# Nanobody substitutions against an EthD family reductase

The target was an EthD family reductase: MPPWDVACYNCGRWRQRRQAWHCNCSDKLTGGRRMVKEMVLVKRKPGLSREEFIRQYEEVMAPLMLKHCPGIKKYARNYVRTKLMAPPGMEELEFDCITEVWYESKEAFKAFAEFAMSDQGKVIFDTEETFMDTSKTIAVLMEEKVT

Starting nanobody, numbered sequentially: QVQLQESGGGLVMTGGSLRLSCAVSGRTDDIGIEAWFRQAPGKEREFVSGMNLLIDITYSADSVKDRFTISRDKTKNTVYLQMNSLKPEDTAVYYCAAGKLTRSSRPGREESYDYWGQGTQVTVSS

The two are predicted to dock like this:
Amino acid sequence: MPPWDVACYNCGRWRQRRQAWHCNCSDKLTGGRRMVKEMVLVKRKPGLSREEFIRQYEEVMAPLMLKHCPGIKKYARNYVRTKLMAPPGMEELEFDCITEVWYESKEAFKAFAEFAMSDQGKVIFDTEETFMDTSKTIAVLMEEKVT
Amino acid sequence: QVQLQESGGGLVMTGGSLRLSCAVSGRTDDIGIEAWFRQAPGKEREFVSGMNLLIDITYSADSVKDRFTISRDKTKNTVYLQMNSLKPEDTAVYYCAAGKLTRSSRPGREESYDYWGQGTQVTVSS
């Protein structure tokens, strides 16, 4: 075992410092295994009913995502039901769904992002165009804090 | 106004290496994708290599993916194309291009890029 701090290049697992200052702590060693959370704000395509939007998302898009992104650990489509409050001047929400995707690792997220921008991944964008207003889609990566 | 400046072109022997640089200046807040294209005499301009600048994902044309590597220096706002094992077929004017990243952006499509450099000549001799 290394002196005091040189440790953990694998071993993952030895005396883990609670702290994880050993082999499962470095972003390079564990970063690929640390989950990544994405949130996507989605506005339904103009003229599409809420029911049709949900059906397309659940029956077409969600299976397509799972087929092409095996690194998804959790995938939630949160359809807006009731607007509880908004500032004056923001009466219309610019989204109908907040989609949450948890990728098993940074590498899994990057692999899907690479696929989605490839010619083979054009099916993702083409499918989005059938039921989403892609001009209003906002995707962000999250730094999640939980109490 | 966004401006792109290529450098590093020149004459090199077959099997040699060059590194191209693309310095980006001006209003760069919205730039999220950058690429190199090339045009050989008498040919259409073609995609060489590109990068999603927000998440550092790279793409390369099949003809160069084993020999060319795109990389980035965020502190200098500069993107590089390292070209190894150069062949006479790589002789072309190389263009840097940059654009906003949208859902419809595709690295190999010129329409994804809003700004273009003037080009730098690369000549590979036998």

Every structure and binding verdict here came from computation, not measurement.

## CDR3 and the surface around target F125

The first step made S104F and R106D in CDR3, where S104 had rested on target F125 and R106 on target M117. Predicted binding worsened sharply. No reliable pose emerged, so added bulk and charge reversal both remained suspects.

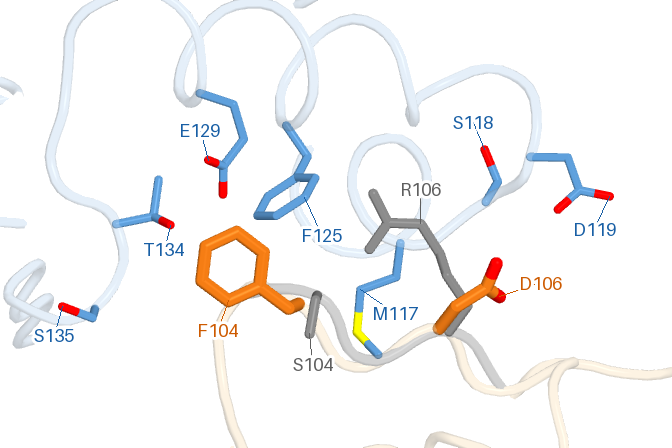
S104F and R106D overlaid on the earlier pose near target M117 and F125, with old side chains gray, new ones orange and target residues blue. Here and below, any dashes link polar atoms that lie close in one sampled model; the text follows the consensus of the predictions, so the two can differ.

Next came R103W and S104G. Both old residues had touched target F125, and R103 also met T137 and formed a salt bridge with E128. Predicted affinity improved, making this the running best. W103 contacted target V40, F125, E128, T134, T137 and A139 and hydrogen-bonded to the T137 backbone, while G104 only grazed F125. The broad indole probably covered this partly hydrophobic patch better, though glycine may also have helped by making room.

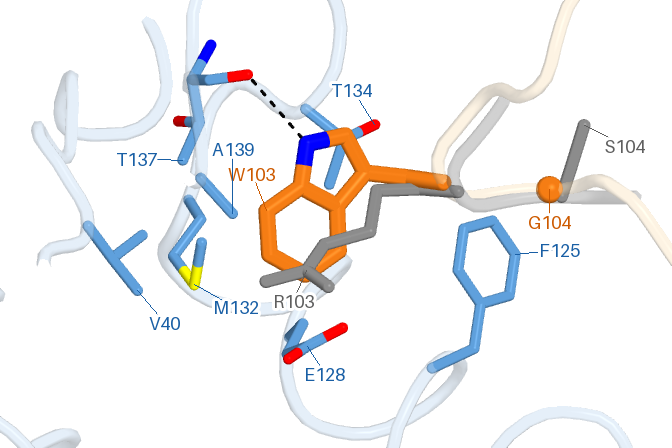
R103W and S104G beside target V40, F125, E128 and T137.

I55Y and W103S changed that tryptophan and a CDR2 isoleucine, which had leaned on target F109 with its backbone hydrogen-bonded to K110. According to the model, the pair likely diminished binding greatly. No convincing complex formed; serine may have left the patch bare, or tyrosine crowded CDR2.

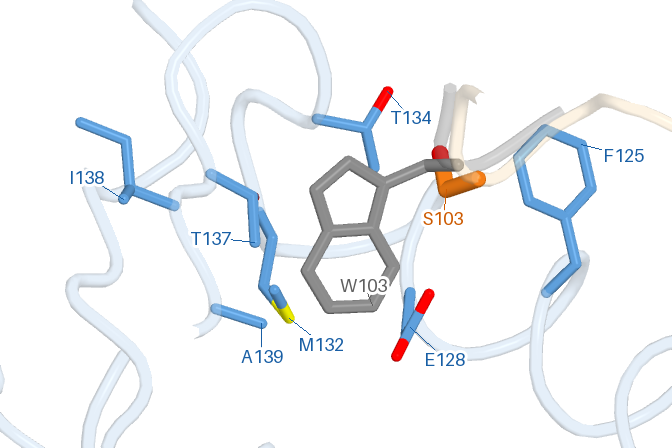
W103S near target F125, E128 and T137.

I57V and W103Y followed, altering the same tryptophan and an isoleucine lying against target K110, A113 and E114. This binder underperformed the running best in the prediction. V57 lost target A113, while Y103 gained M132 and a hydrogen bond to E128 but lost F125 and the T137 backbone bond. Either smaller side chain could have loosened the fit.

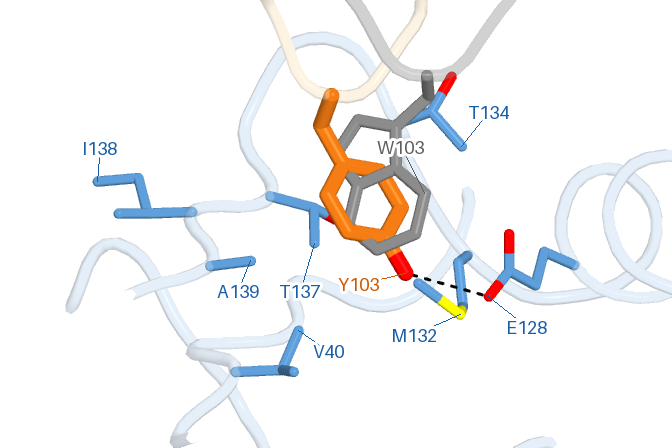
W103Y beside target V40, E128 and M132.

## CDR2 and the target's F109 to M117 stretch

The next step combined I55T, I57F, G104D and R106V. The isoleucines had covered target F109, K110, A113 and E114, and G104 had skimmed F125. R106 had lain against target M117 and K122, hydrogen-bonding to the A116 and M117 backbones. If tested, the variant was expected to finish far behind the running best. It had no dependable pose, though losing arginine's hydrogen bonds was one plausible cost.

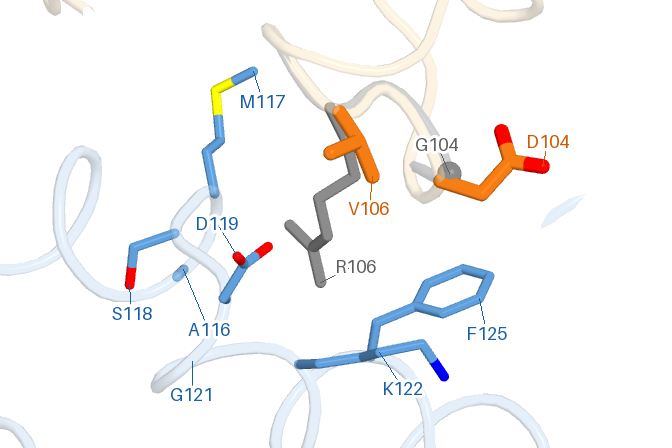
R106V and G104D overlaid on the earlier pose near target M117, K122 and F125.

I33V, I55V and L101F exchanged one hydrophobic residue for another at each site. I55 had contacted target F109, while L101 and, marginally, I33 had met M117. Modelled binding worsened. V55 kept target F109 but lost the K110 hydrogen bond, F101 stayed on M117, and V33 made no lasting contact. The missing bond may have contributed.

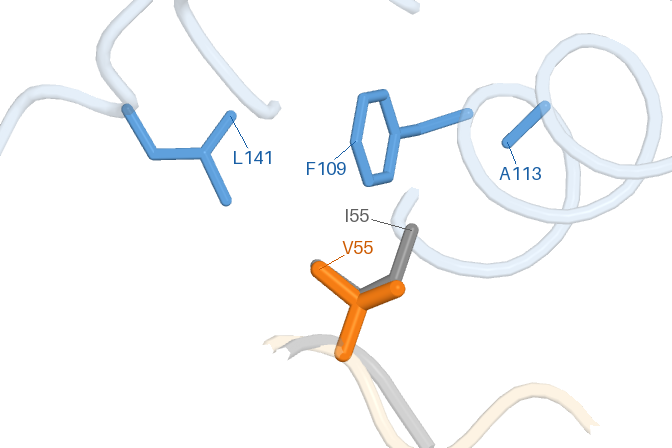
I55V near target F109, A113 and L141.

Then came D29F, S105T and P107F. D29 had no regular partner, S105 had brushed target M117, and P107 had sat against it. Computed affinity improved, and all three were carried forward. F107 packed against target M117 and added a backbone-to-backbone hydrogen bond, whereas F29 and T105 gained nothing. Binder I33 and N52 also settled onto M117, and binder Y59 moved from it to target S118. Unlike proline, phenylalanine has a backbone NH to donate, making P107F the likeliest contributor, although it was never isolated.

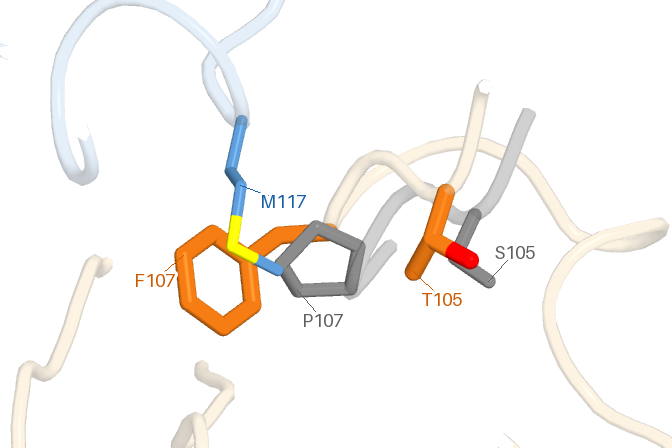
P107F and S105T beside target M117.

I55W, D56F, R106Y and F107Y placed new aromatics in both loops. I55 had touched target F109, D56 had grazed K110, and R106 and F107 had shared M117, with R106 also reaching K122. The model indicated that binding likely fell steeply. It found no trustworthy pose, perhaps because so many large rings could not fit.

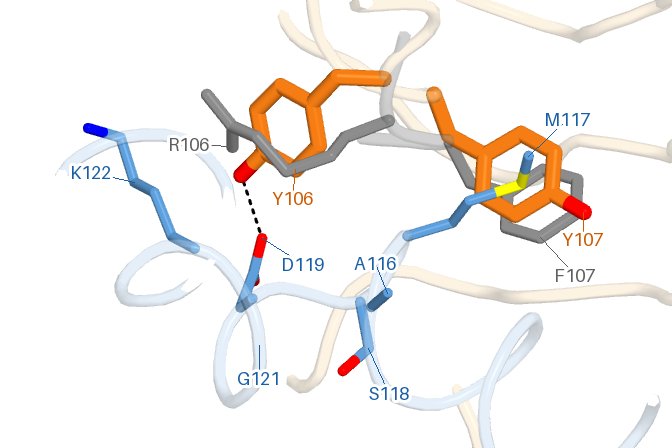
R106Y and F107Y near target M117 and K122.

I57Q, W103Y and G104N came next. I57 had contacted target K110, A113 and E114, W103 had spanned the F125 patch, and G104 had just reached its edge. The modelled binder badly underperformed the running best and could not be placed reliably. Since the earlier Y103 variant had retained a pose, polar Q57 or larger N104 may have added to the damage.

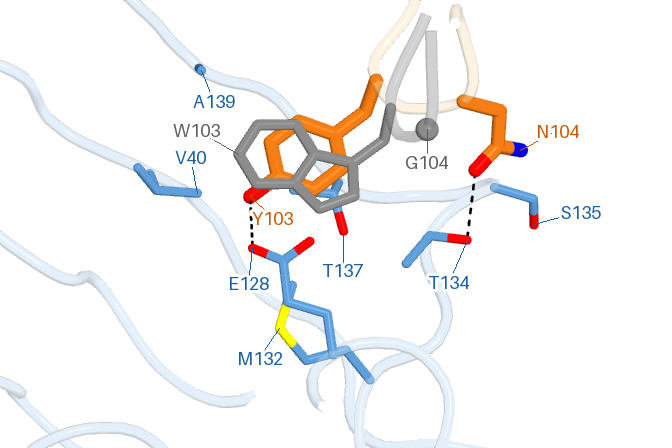
W103Y and G104N near target V40, E128 and T134.

Another step made E34M, I57V, K100R and L101I. I57 still met the same three target residues, L101 lightly touched target M117, and E34 and K100 had no stable partners. The variant was predicted to come out ahead and became the running best. V57 again lost target A113, and the other three made no persistent contact, so the contacts did not explain the gain. It did suggest that W103Y had been the costlier half of the earlier pairing with I57V.

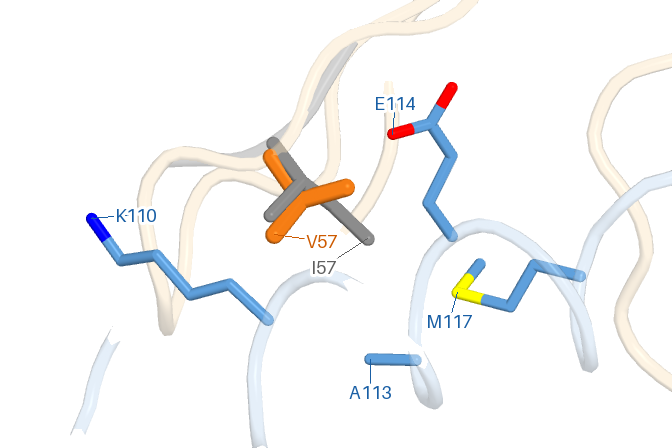
I57V beside target K110, A113 and E114.

## The loops around target M117 and D119

R106K and G108W replaced an arginine resting on target M117 and K122 and a glycine just reaching D119. Predicted binding worsened greatly. K106 traded target K122 for F125, while W108 contacted S118, D119 and K122 and hydrogen-bonded to the S118 backbone. Binder Y59 gained a hydrogen bond to target D119, but I33 lost target M117 and W103 lost target F125. The new contacts apparently displaced more valuable ones.

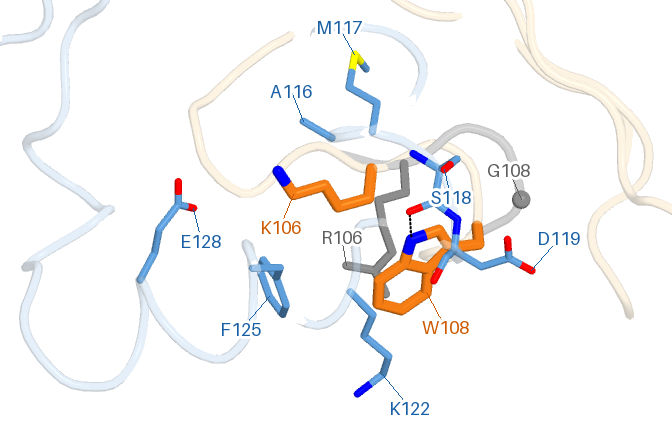
R106K and G108W near target M117, D119, K122 and F125.

I55L, W103I and F107M changed the residues on target F109, the F125 patch and M117, respectively. Computed affinity was severely compromised. L55 kept its partners, but I103 lost target V40, M132, A139 and the E128 hydrogen bond, and M107 retained only its backbone bond. Binder I101 and T105 moved onto target M117 as I33 left it. Removing two aromatic surfaces together probably cost too much packing.

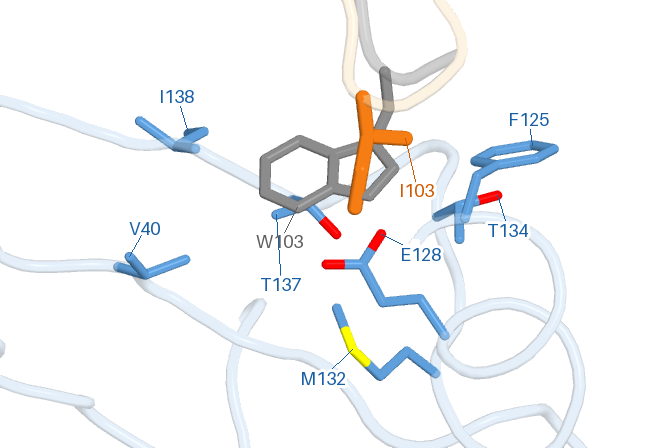
W103I near target V40, F125, E128 and M132.

D56K and G108D altered charges where D56 had skimmed target K110 and G108 target D119. By the model's account, they likely diminished binding. K56 still only grazed target K110, D108 sat close to the likewise negative D119, and binder I33 lost target M117. Charge repulsion was a reasonable explanation.

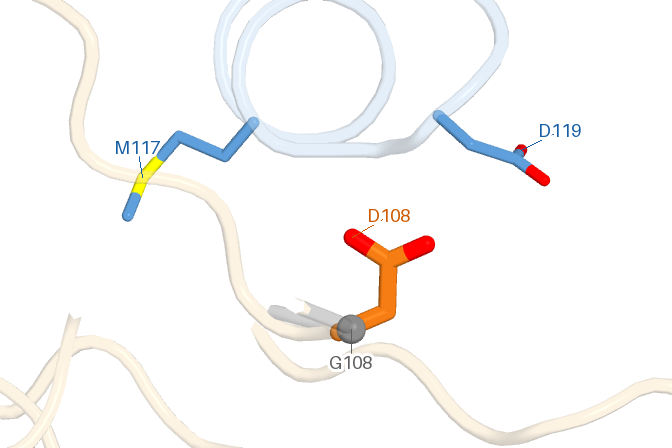
G108D beside target M117 and D119.

L54N and F107A paired a position lacking steady contacts with the ring on target M117. This binder was predicted to underperform the running best. N54 stayed unengaged and binder V57 gained target A113. A107 kept the backbone bond, but neither it nor I33 packed against target M117, suggesting that the ring had contributed beyond simply replacing proline.

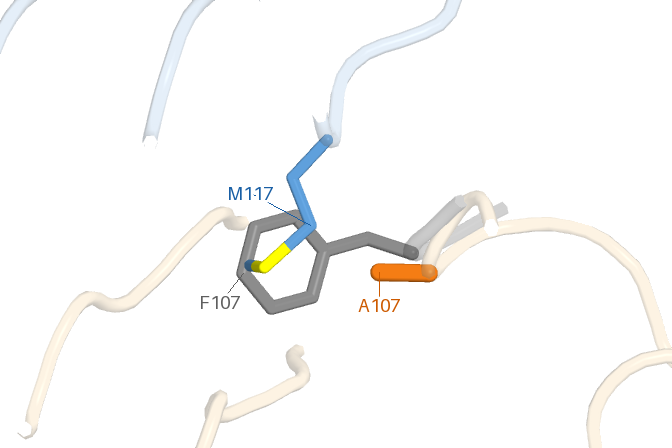
F107A beside target M117.

N52G, I55M, Y59G and R106S followed. N52 had touched target M117, I55 target F109, Y59 target E114 and S118, and R106 target M117 and K122. In a test, this variant was expected to trail the running best by far. The pose shifted, both glycines lost contact, and S106 kept only target M117. M55 spread over target K106, F109 and K110, which presumably could not offset three shortened side chains.

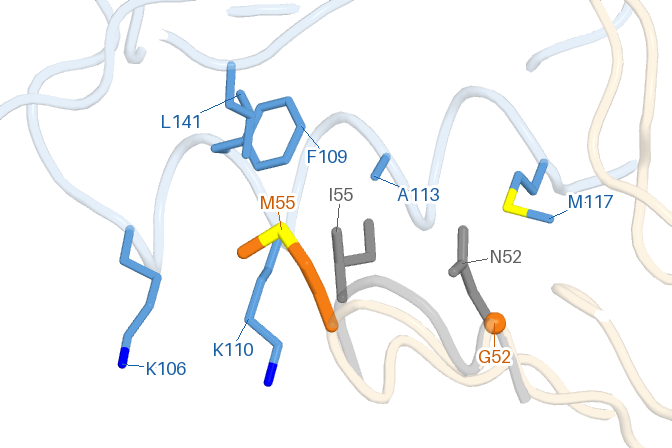
I55M and N52G near target K106, F109, K110 and M117.

N52W and W103L changed the asparagine on target M117 and the tryptophan across the F125 patch. Predicted binding held about level, and the running best stayed. L103 lost target V40, M132, A139 and the E128 hydrogen bond, while W52 covered target A113 and M117 and binder T105 also met M117. Gains at one site may have balanced losses at the other.

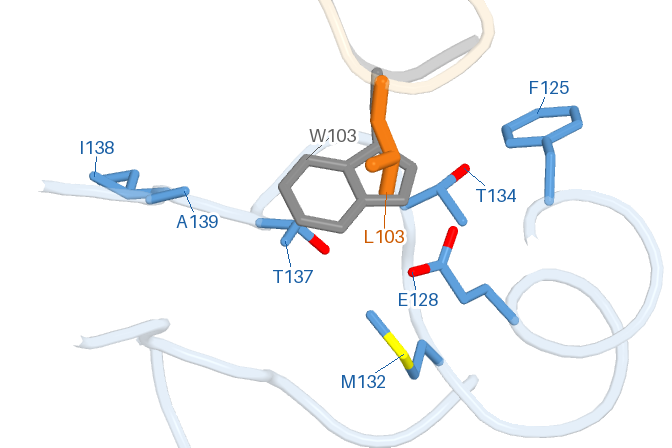
W103L near target F125, E128, T134 and T137.

## The whole interface

The best design overall was: QVQLQESGGGLVMTGGSLRLSCAVSGRTFDIGIMAWFRQAPGKEREFVSGMNLLIDVTYSADSVKDRFTISRDKTKNTVYLQMNSLKPEDTAVYYCAAGRITWGTRFGREESYDYWGQGTQVTVSS

It carried D29F, E34M, I57V, K100R, L101I, R103W, S104G, S105T and P107F. Its interface was modelled confidently, and its predicted binding was far better than the starting nanobody's.

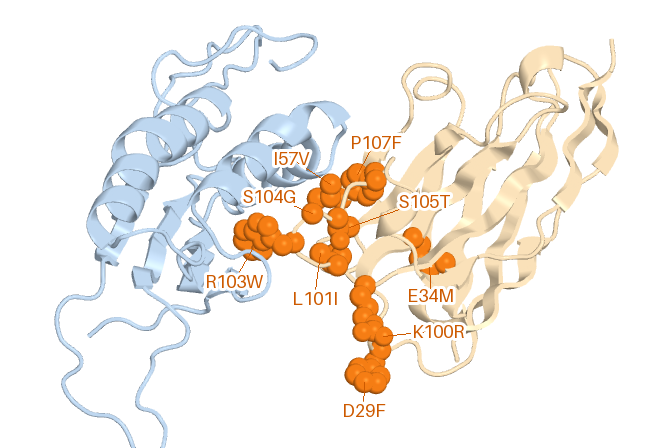
The final complex, with the target pale blue, the binder pale orange and substituted side chains as orange spheres.

The predictions favored broad packing at two target sites. On the patch formed by V40, F125, E128 and their neighbors, they preferred tryptophan at binder position 103, accompanied by glycine at 104. Variants with smaller replacements for that tryptophan fell behind, except leucine paired with N52W. Around target M117, they favored phenylalanine at binder 107, offering a ring and a backbone hydrogen bond, supported by binder I33, N52 and R106.

In CDR2, they favored isoleucine at 55 against target F109, valine or isoleucine at 57 against target K110 and E114, and tyrosine at 59 against target E114 and S118. Every variant replacing binder I55 or R106 did worse, though always alongside other substitutions. With the same caveat, the predictions argued against bulk or negative charge at binder 108, piling in several large aromatics, and stripping away the side chains that surrounded target M117.